The binder covers a surface of the Type I restriction enzyme R protein N-terminal domain-containing protein where strands bearing aromatic and aliphatic side chains meet helices and loops with several polar groups.

Target sequence: MQTLNFPTYEFRFKNNENKRYIFDMIRKKFVVLTPEEWVRQHVVHFLLQDRKYPQSLMSVERRIQVNHLTKRYDIVIYRPDGSIFLVVECKAPQVAITQEVFDQIARYNLTLKSENLMVTNGLQHIFYQIDYHRKAYIFLRELPYFYPQNENQKNMTNL

Starting minibinder, 87 residues: MARVYPAPAKYRGAFYIANIEVDEDPKTGKYSVKVLDAWVQLPNGRSVALKAKVKSFSVDEERRIATVNLELEYNGKKFTVRFRFKI

Here is the predicted structure of the unmutated complex.
């Protein structure tokens, strides 16, 4: 498989009927290993291991109805209250990330109101938020922590 | 009047991203350009913040395309990366 611009993760593979499969730990099943699935599985591990996002709040390839249209999102992270913390769109590595791609996701986000957005082809990663007051994107160098860091609480614990 | 444009760029095999603010004075039609922040994405998925300043810019009004040359600094080395985006 092509090397992606992510940390190295351990994956489970199997072969069946001349197809290669990769284990999806969120859907708890083996799925056909495609270039896009390779990217998606890297994102799953990145969010769980590097960003420490809660696994129980992650969904993969979930269908969500938006204004009478159904859209399947690659990865969604929820908050416990049911609001959306992150929406991810995964592309195969050969697919260029263009402005049209993250504009399209932003249009769907007017209804979803996700706090954070991510688009990736596994080689290029775009993390962003929508400033609804300015009607503008804000690109992020890194995705935020799921829980805000609390410097005062940490200091009080040490007292 | 001021809007922030996310702008990716490739330069020598690396992927750069900048948040670029473009302001058009409605009375004069003059543009001003600021870079808010910039970074490079590394092969391991990490990003490194870069010092950035606007070296030059131009706006093609007919095509509605801004071209912004940023001077970036990484490990004391300065270089210029061109960013283009639709306004």
């Amino acid at each position: 498989m092509q090397t992606l611009n992510f940390p190295t993760y351990e994956f489970r593979f199997k072969n069946n009927e001349n197809k290669r499969y990769i284990f999806d730990m969120i859907r708890k099943k083996f799925v056909v290993l495609t270039p896009e699935e390779w990217v998606r599985q890297h994102v799953v591990h990145f969010l769980l291991q590097d960003r420490k996002y809660p696994q129980s709040l992650m969904s993969v390839e979930r269908r969500i109805q938006v204004n009478h249209l159904t859209k399947r999102y690659d990865i969604v992270i929820y908050r416990p209250d049911g609001s959306i913390f992150l929406v991810v769109e995964c592309k195969a590595p050969q697919v260029a990330i263009t402005q049209e791609v993250f504009d399209q996701i932003a249009r769907y986000n007017l209804t979803l109101k996700s706090e954070n957005l991510m688009v990736t082809n596994g080689l290029q990663h775009i993390f962003y938020q929508i400033d609804y007051h300015r009607k503008a994107y804000i690109f992020l160098r890194e995705l935020p922590y799921f829980y805000p860091q609390n410097e005062n609480q940490k200091n009080m614990t040490n007292l | 009047m001021a809007r922030v444009y996310p702008a990716p760029a490739k330069y020598r095999g690396a992927f750069y991203i900048a948040n670029i603010e473009v302001d058009e004075d409605p009375k004069t039609g003059k543009y001003s350009v600021k870079v808010l922040d910039a970074w490079v994405q590394l092969p391991n998925g990490r990003s490194v913040a870069l010092k950035a300043k606007v070296k030059s810019f131009s706006v093609d009004e007919e095509r509605r395309i801004a071209t912004v040359n940023l001077e970036l600094e990484y490990n004391g080395k300065k270089f210029t990366v061109r960013f283009r985006f639709k306004i």

All structures and effects on binding here are computed, and none has been tested experimentally. Each round mutates the best design so far, called the reference, and its mutations carry forward only if they improve on it. Target residues are labelled as such; all others are the binder's.

## Round 1

With alanine 2 to glycine and glutamate 21 to aspartate, the variant is predicted to perform on par with the reference. Neither position touches the target steadily, before or after, which probably explains the tie.

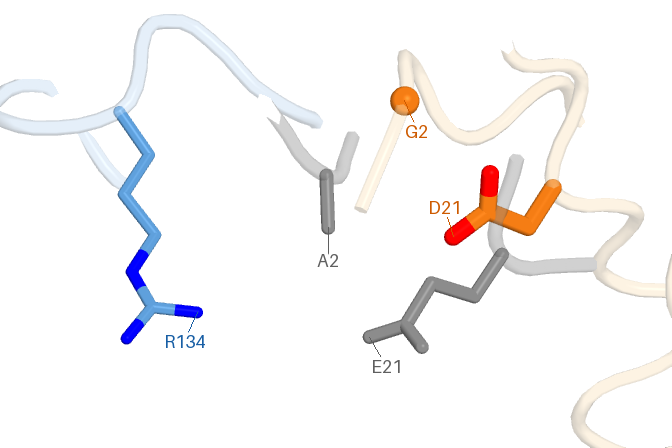
Alanine 2 to glycine and glutamate 21 to aspartate with target Arg134, old side chains in gray, new in orange and target in blue. Each close-up shows one of several predicted models, with close polar atoms joined by dashes; the description keeps to bonds found in a majority of the models.

## Round 2

Mutating phenylalanine 15 to leucine and asparagine 44 to tyrosine yields equivalent predicted binding. Leucine keeps the ring's contact with target Gln124. Tyr44 and its neighbors gain backbone hydrogen bonds to target Asn5, perhaps offset by lost contacts with target Phe6 and Arg141.

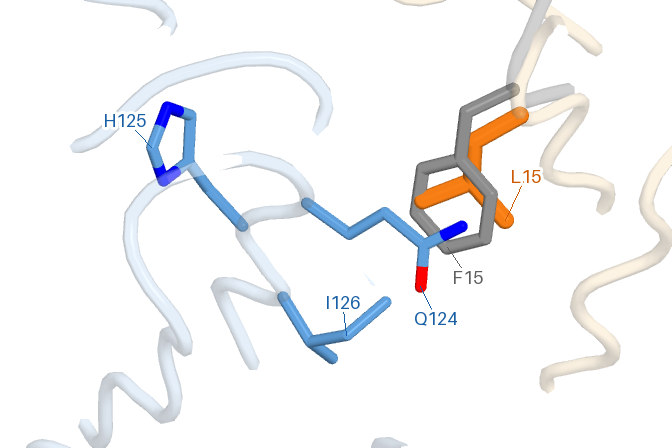
Phenylalanine 15 to leucine, with target Gln124, His125 and Ile126.

## Round 3

Proline 6 to leucine with lysine 10 to serine brings a loss in modelled binding. In the first strand, Leu6 keeps proline's contacts with target Tyr137 and Phe139 and adds target Tyr128, but the binder shifts and Asn19 loses its hold on target Phe139. Position 10 makes no steady contact.

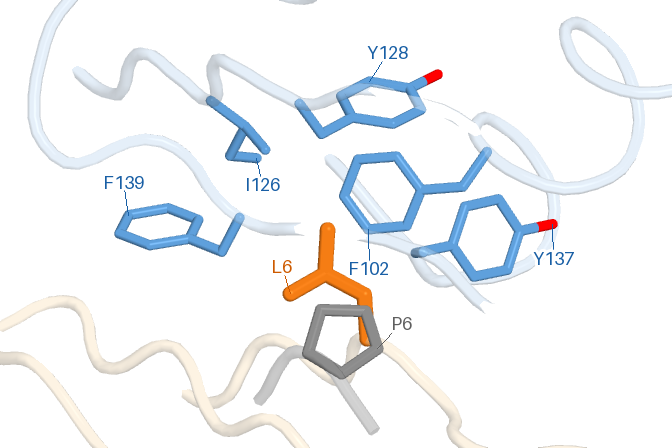
Proline 6 to leucine, with target Tyr128, Tyr137 and Phe139.

## Round 4

The variant combining proline 6 to leucine and glycine 45 to serine is predicted to perform worse than the reference. Pro6 normally rests on target aromatic rings, while loop residue Gly45 bonds to the backbone of target Asn5. The variant cannot be placed reliably, so its contacts offer no explanation.

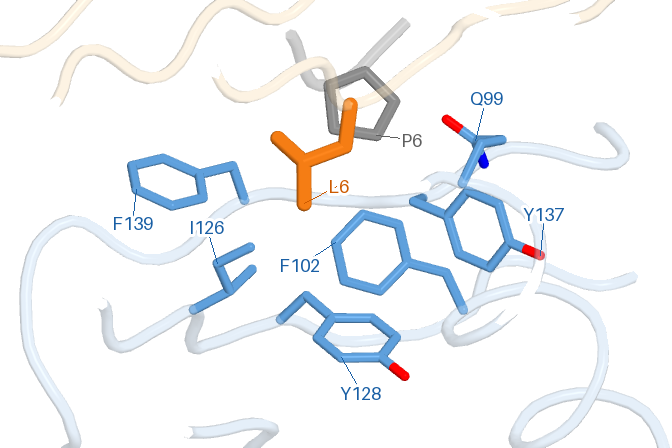
Proline 6 to leucine, with target Ile126, Tyr137 and Phe139.

## Round 5

Asparagine 44 to glycine and valine 48 to leucine are expected to render the binder far more potent, and both carry forward. Asn44 only grazes the target, whereas Gly44 and Leu42 make backbone hydrogen bonds to target Asn5, replacing Pro43's bond to target Phe6. Pro6 also gains target Ile138, and Pro8 target Phe102. Residue 48 still only brushes target Arg141. The loop may settle differently, but neither mutation is tested alone.

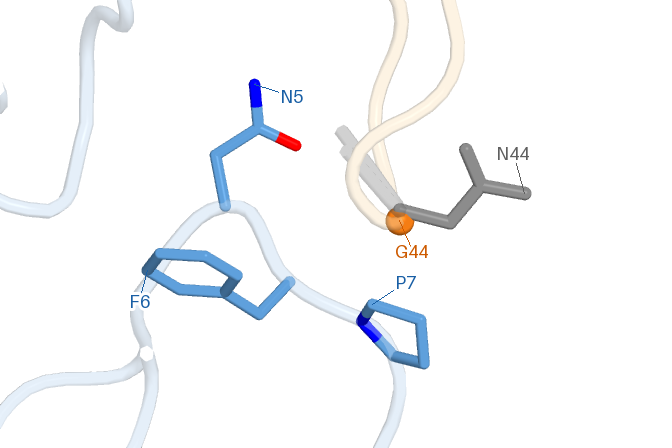
Asparagine 44 to glycine, with target Asn5, Phe6 and Pro7.

## Round 6

Once glycine 45 to aspartate and arginine 84 to lysine are introduced, the predicted interaction is severely undermined. Asp45 keeps the backbone bond but presses a charged side chain against target Phe46, plausibly at a cost in lost hydration. Pro8 leaves target Phe102, while residue 84 remains peripheral.

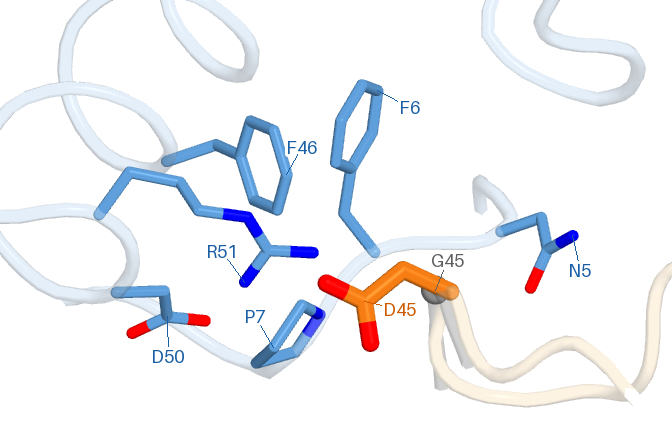
Glycine 45 to aspartate, with target Asn5 and Phe46.

## Round 7

With glutamine 41 to histidine and proline 43 to tyrosine, predicted performance falls below the reference. In the third strand, histidine retains glutamine's bond to the backbone of target His125 and adds contact with target Gln124. Residue 43 still just skims target Asn5. These contacts do not explain the loss.

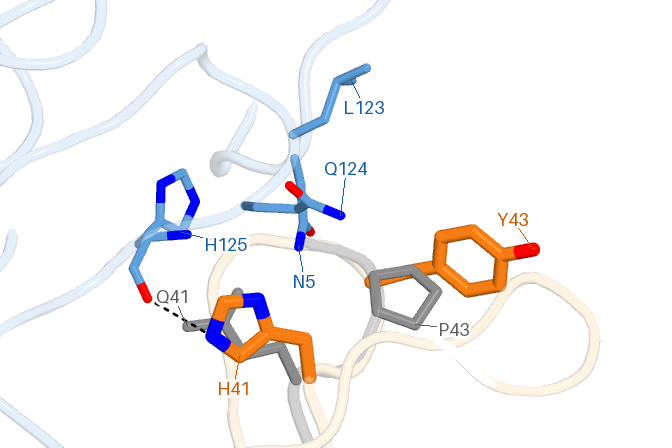
Glutamine 41 to histidine and proline 43 to tyrosine, with target Asn5, Gln124 and His125.

## Round 8

Proline 6 to leucine, applied alone, yields much looser predicted binding. Leucine keeps target Phe139 but trades target Tyr137 and Ile138 for target Ile126 and a backbone bond to target Gln99. The binder shifts, and Pro8 loses target Phe102. Proline's compact, rigid ring probably helps seat this strand.

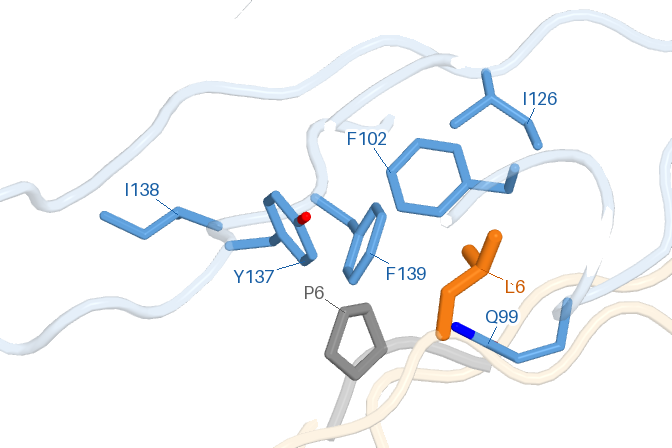
Proline 6 to leucine, with target Gln99, Ile126, Tyr137, Ile138 and Phe139.

## Round 9

Isoleucine 17 to leucine brings a gain in modelled binding and joins the reference. This second-strand residue gives up target Ile126 but stays on target Phe139, which Pro8 now reaches too. Ser47 gains a hydrogen bond to target Arg141. Moving the side chain's branch outward may let its neighbors fit better.

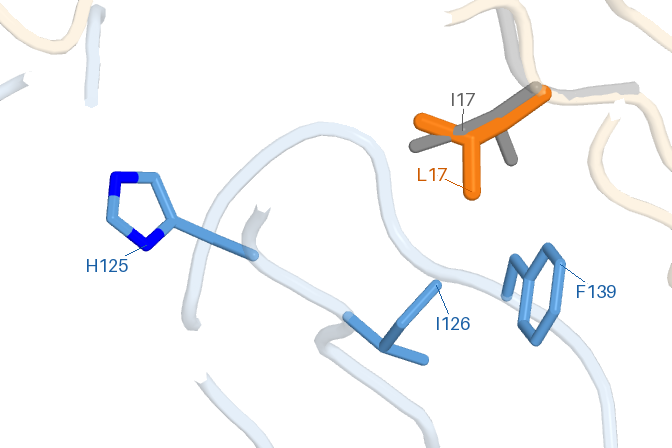
Isoleucine 17 to leucine, with target Ile126 and Phe139.

## Round 10

The variant with asparagine 19 to leucine and tryptophan 39 to arginine is predicted to perform far worse, and no dependable arrangement of the complex emerges. Leucine cannot reproduce asparagine's side-chain bond to the backbone of target Phe139. Arginine replaces a broad ring lying across target Phe139, Leu140 and Arg141, and could repel the last. Either mutation might be responsible.

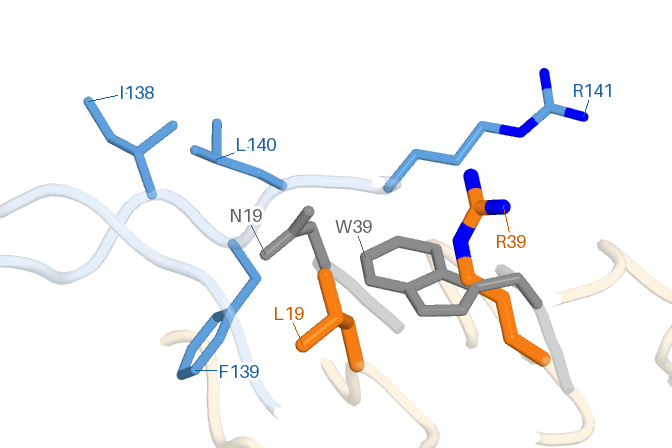
Asparagine 19 to leucine and tryptophan 39 to arginine, with target Phe139, Leu140 and Arg141.

## Round 11

Phenylalanine 15 to valine and glycine 45 to serine are expected to leave the binder far less potent. The shorter valine keeps target Gln124 but loses target Ile126, which Leu17 picks up. Serine brings a polar side chain against target Phe6 and Phe46. Both lost packing and a sheltered hydroxyl could contribute.

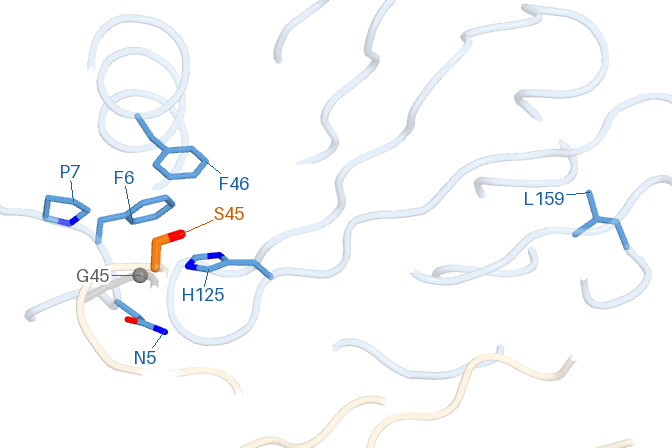
Glycine 45 to serine, with target Asn5, Phe6 and Phe46.

## Round 12

After proline 6 to tryptophan and lysine 86 to histidine, the computed interaction is greatly weakened. Trp6 leaves target Tyr137 and Ile138 for target Gln99, Phe102 and Ile126. The binder moves and Pro8 loses both aromatic partners, suggesting that the bulky ring displaces it. New contacts, including His86's backbone bond to target Gln99 and Asp37's salt bridge to target Arg141, do not compensate.

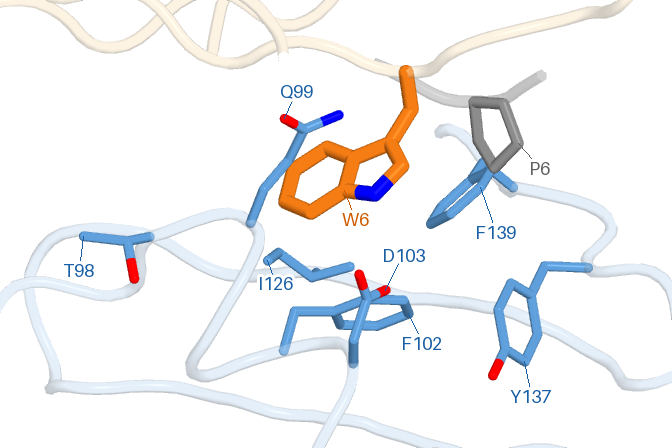
Proline 6 to tryptophan, with target Gln99, Phe102, Ile126 and Phe139.

## Round 13

The alanine 49 to threonine variant is predicted to match the reference. In the fourth strand, threonine replaces alanine's packing against target Arg141 with a hydrogen bond, while Ser47 loses its own bond to that arginine, apparently an even exchange.

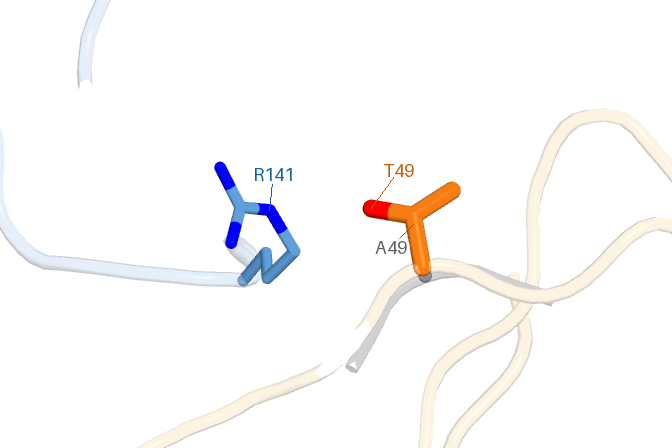
Alanine 49 to threonine, with target Arg141.

## Round 14

Mutating alanine 7 to tyrosine and glycine 45 to tyrosine yields looser predicted binding. Tyr7 reaches target Gln99 and Asp103, and Tyr45 spreads from the target's N-terminal loop to its Phe46 and His125. However, Pro8 loses target Phe102 and Ala49 loses target Arg141, so the added bulk may disturb the fit elsewhere.

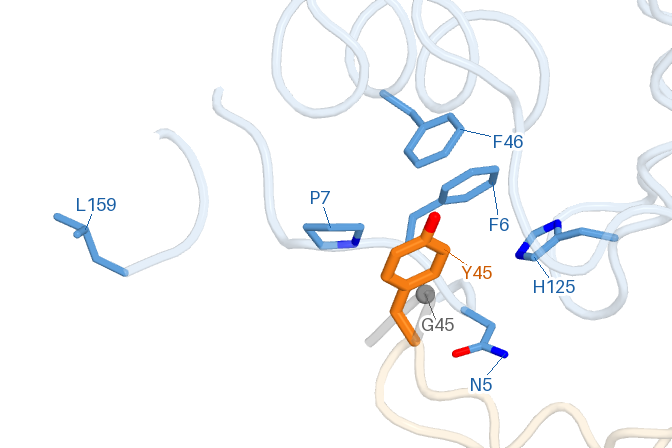
Glycine 45 to tyrosine, with target Asn5, Phe6, Pro7, Phe46 and His125.

## Round 15

Leucine 17 to tyrosine with glycine 44 to leucine makes little difference to modelled binding. Tyr17 keeps target Phe139 and adds hydrogen bonds to target Gln124 and His125, but the binder shifts, costing Pro8, Phe15 and Ser47 contacts. Leu44 preserves the backbone bond to target Asn5, so that bond does not require glycine.

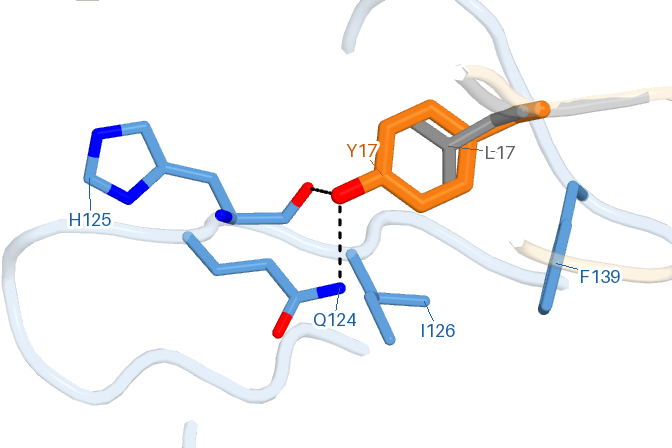
Leucine 17 to tyrosine, with target Gln124, His125, Ile126 and Phe139.

## Round 16

With leucine 17 to valine and glutamine 41 to lysine, the variant is predicted to perform far worse. Its position on the target is uncertain, so explanations are tentative: valine may fall short of target Phe139, and charged lysine may poorly replace glutamine at target His125.

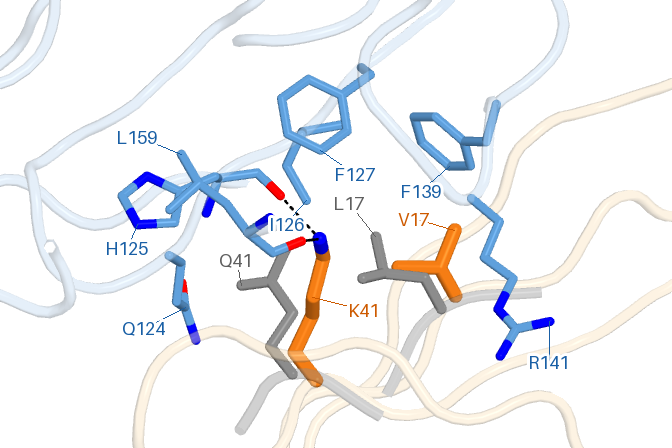
Leucine 17 to valine and glutamine 41 to lysine, with target His125 and Phe139.

## Round 17

Proline 8 to leucine and glycine 45 to alanine are expected to make the binder more potent, and both are kept. Leu8 retains target Phe102 and Phe139, extends to target Thr98, Gln99 and Ile126, and, like Pro6, now makes a backbone bond to target Gln99. Ala45 keeps its bond to target Asn5 and rests a methyl group on target Phe6 and Phe46. Both plausibly improve nonpolar packing, though their contributions cannot be separated.

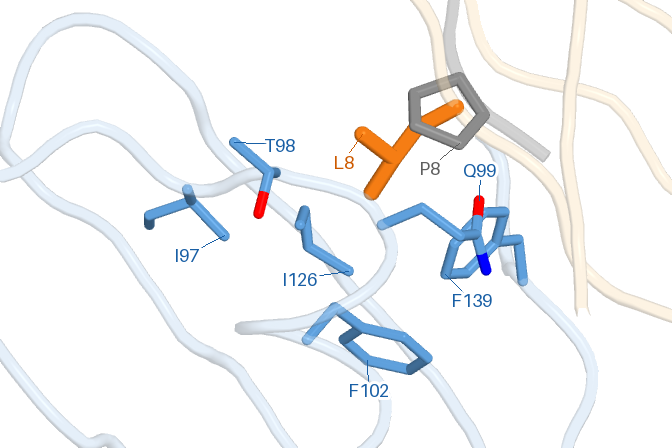
Proline 8 to leucine, with target Thr98, Gln99, Phe102, Ile126 and Phe139.

## What the target favors

The best design, predicted to bind far better than the start, carries proline 8 to leucine, isoleucine 17 to leucine, asparagine 44 to glycine, glycine 45 to alanine and valine 48 to leucine.

Final sequence: MARVYPALAKYRGAFYLANIEVDEDPKTGKYSVKVLDAWVQLPGARSLALKAKVKSFSVDEERRIATVNLELEYNGKKFTVRFRFKI

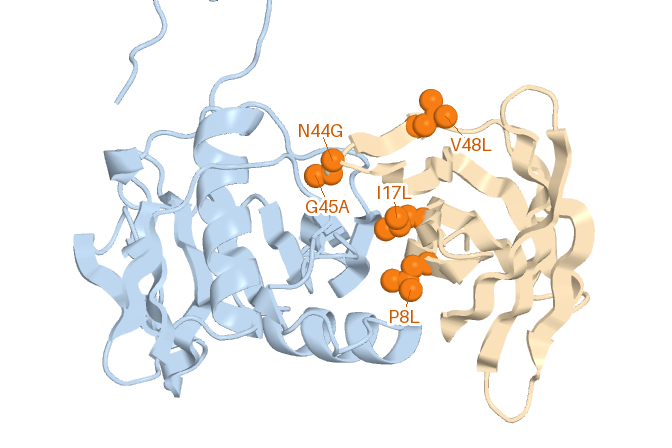
The final complex, with the target pale blue, the binder pale orange and side chains that differ from the start as orange spheres.

The predictions favor surrounding target Phe139 with nonpolar side chains: compact proline at 6, leucines at 8 and 17, and tryptophan at 39, with Phe15 covering target Gln124 and Ile126. Neutral amides at 19 and 41 bond to the target's backbone, and small residues at 47 and 49 meet target Arg141. The backbone at 42, 44 and 45 holds target Asn5, with glycine or alanine preferred at 45.

They disfavor larger side chains at 6, polar or bulky ones at 45, and replacing Asn19, Trp39 or Gln41, although only the warning about position 6 is backed by an isolated mutation. Extra contacts often bring no predicted benefit when they unseat existing ones.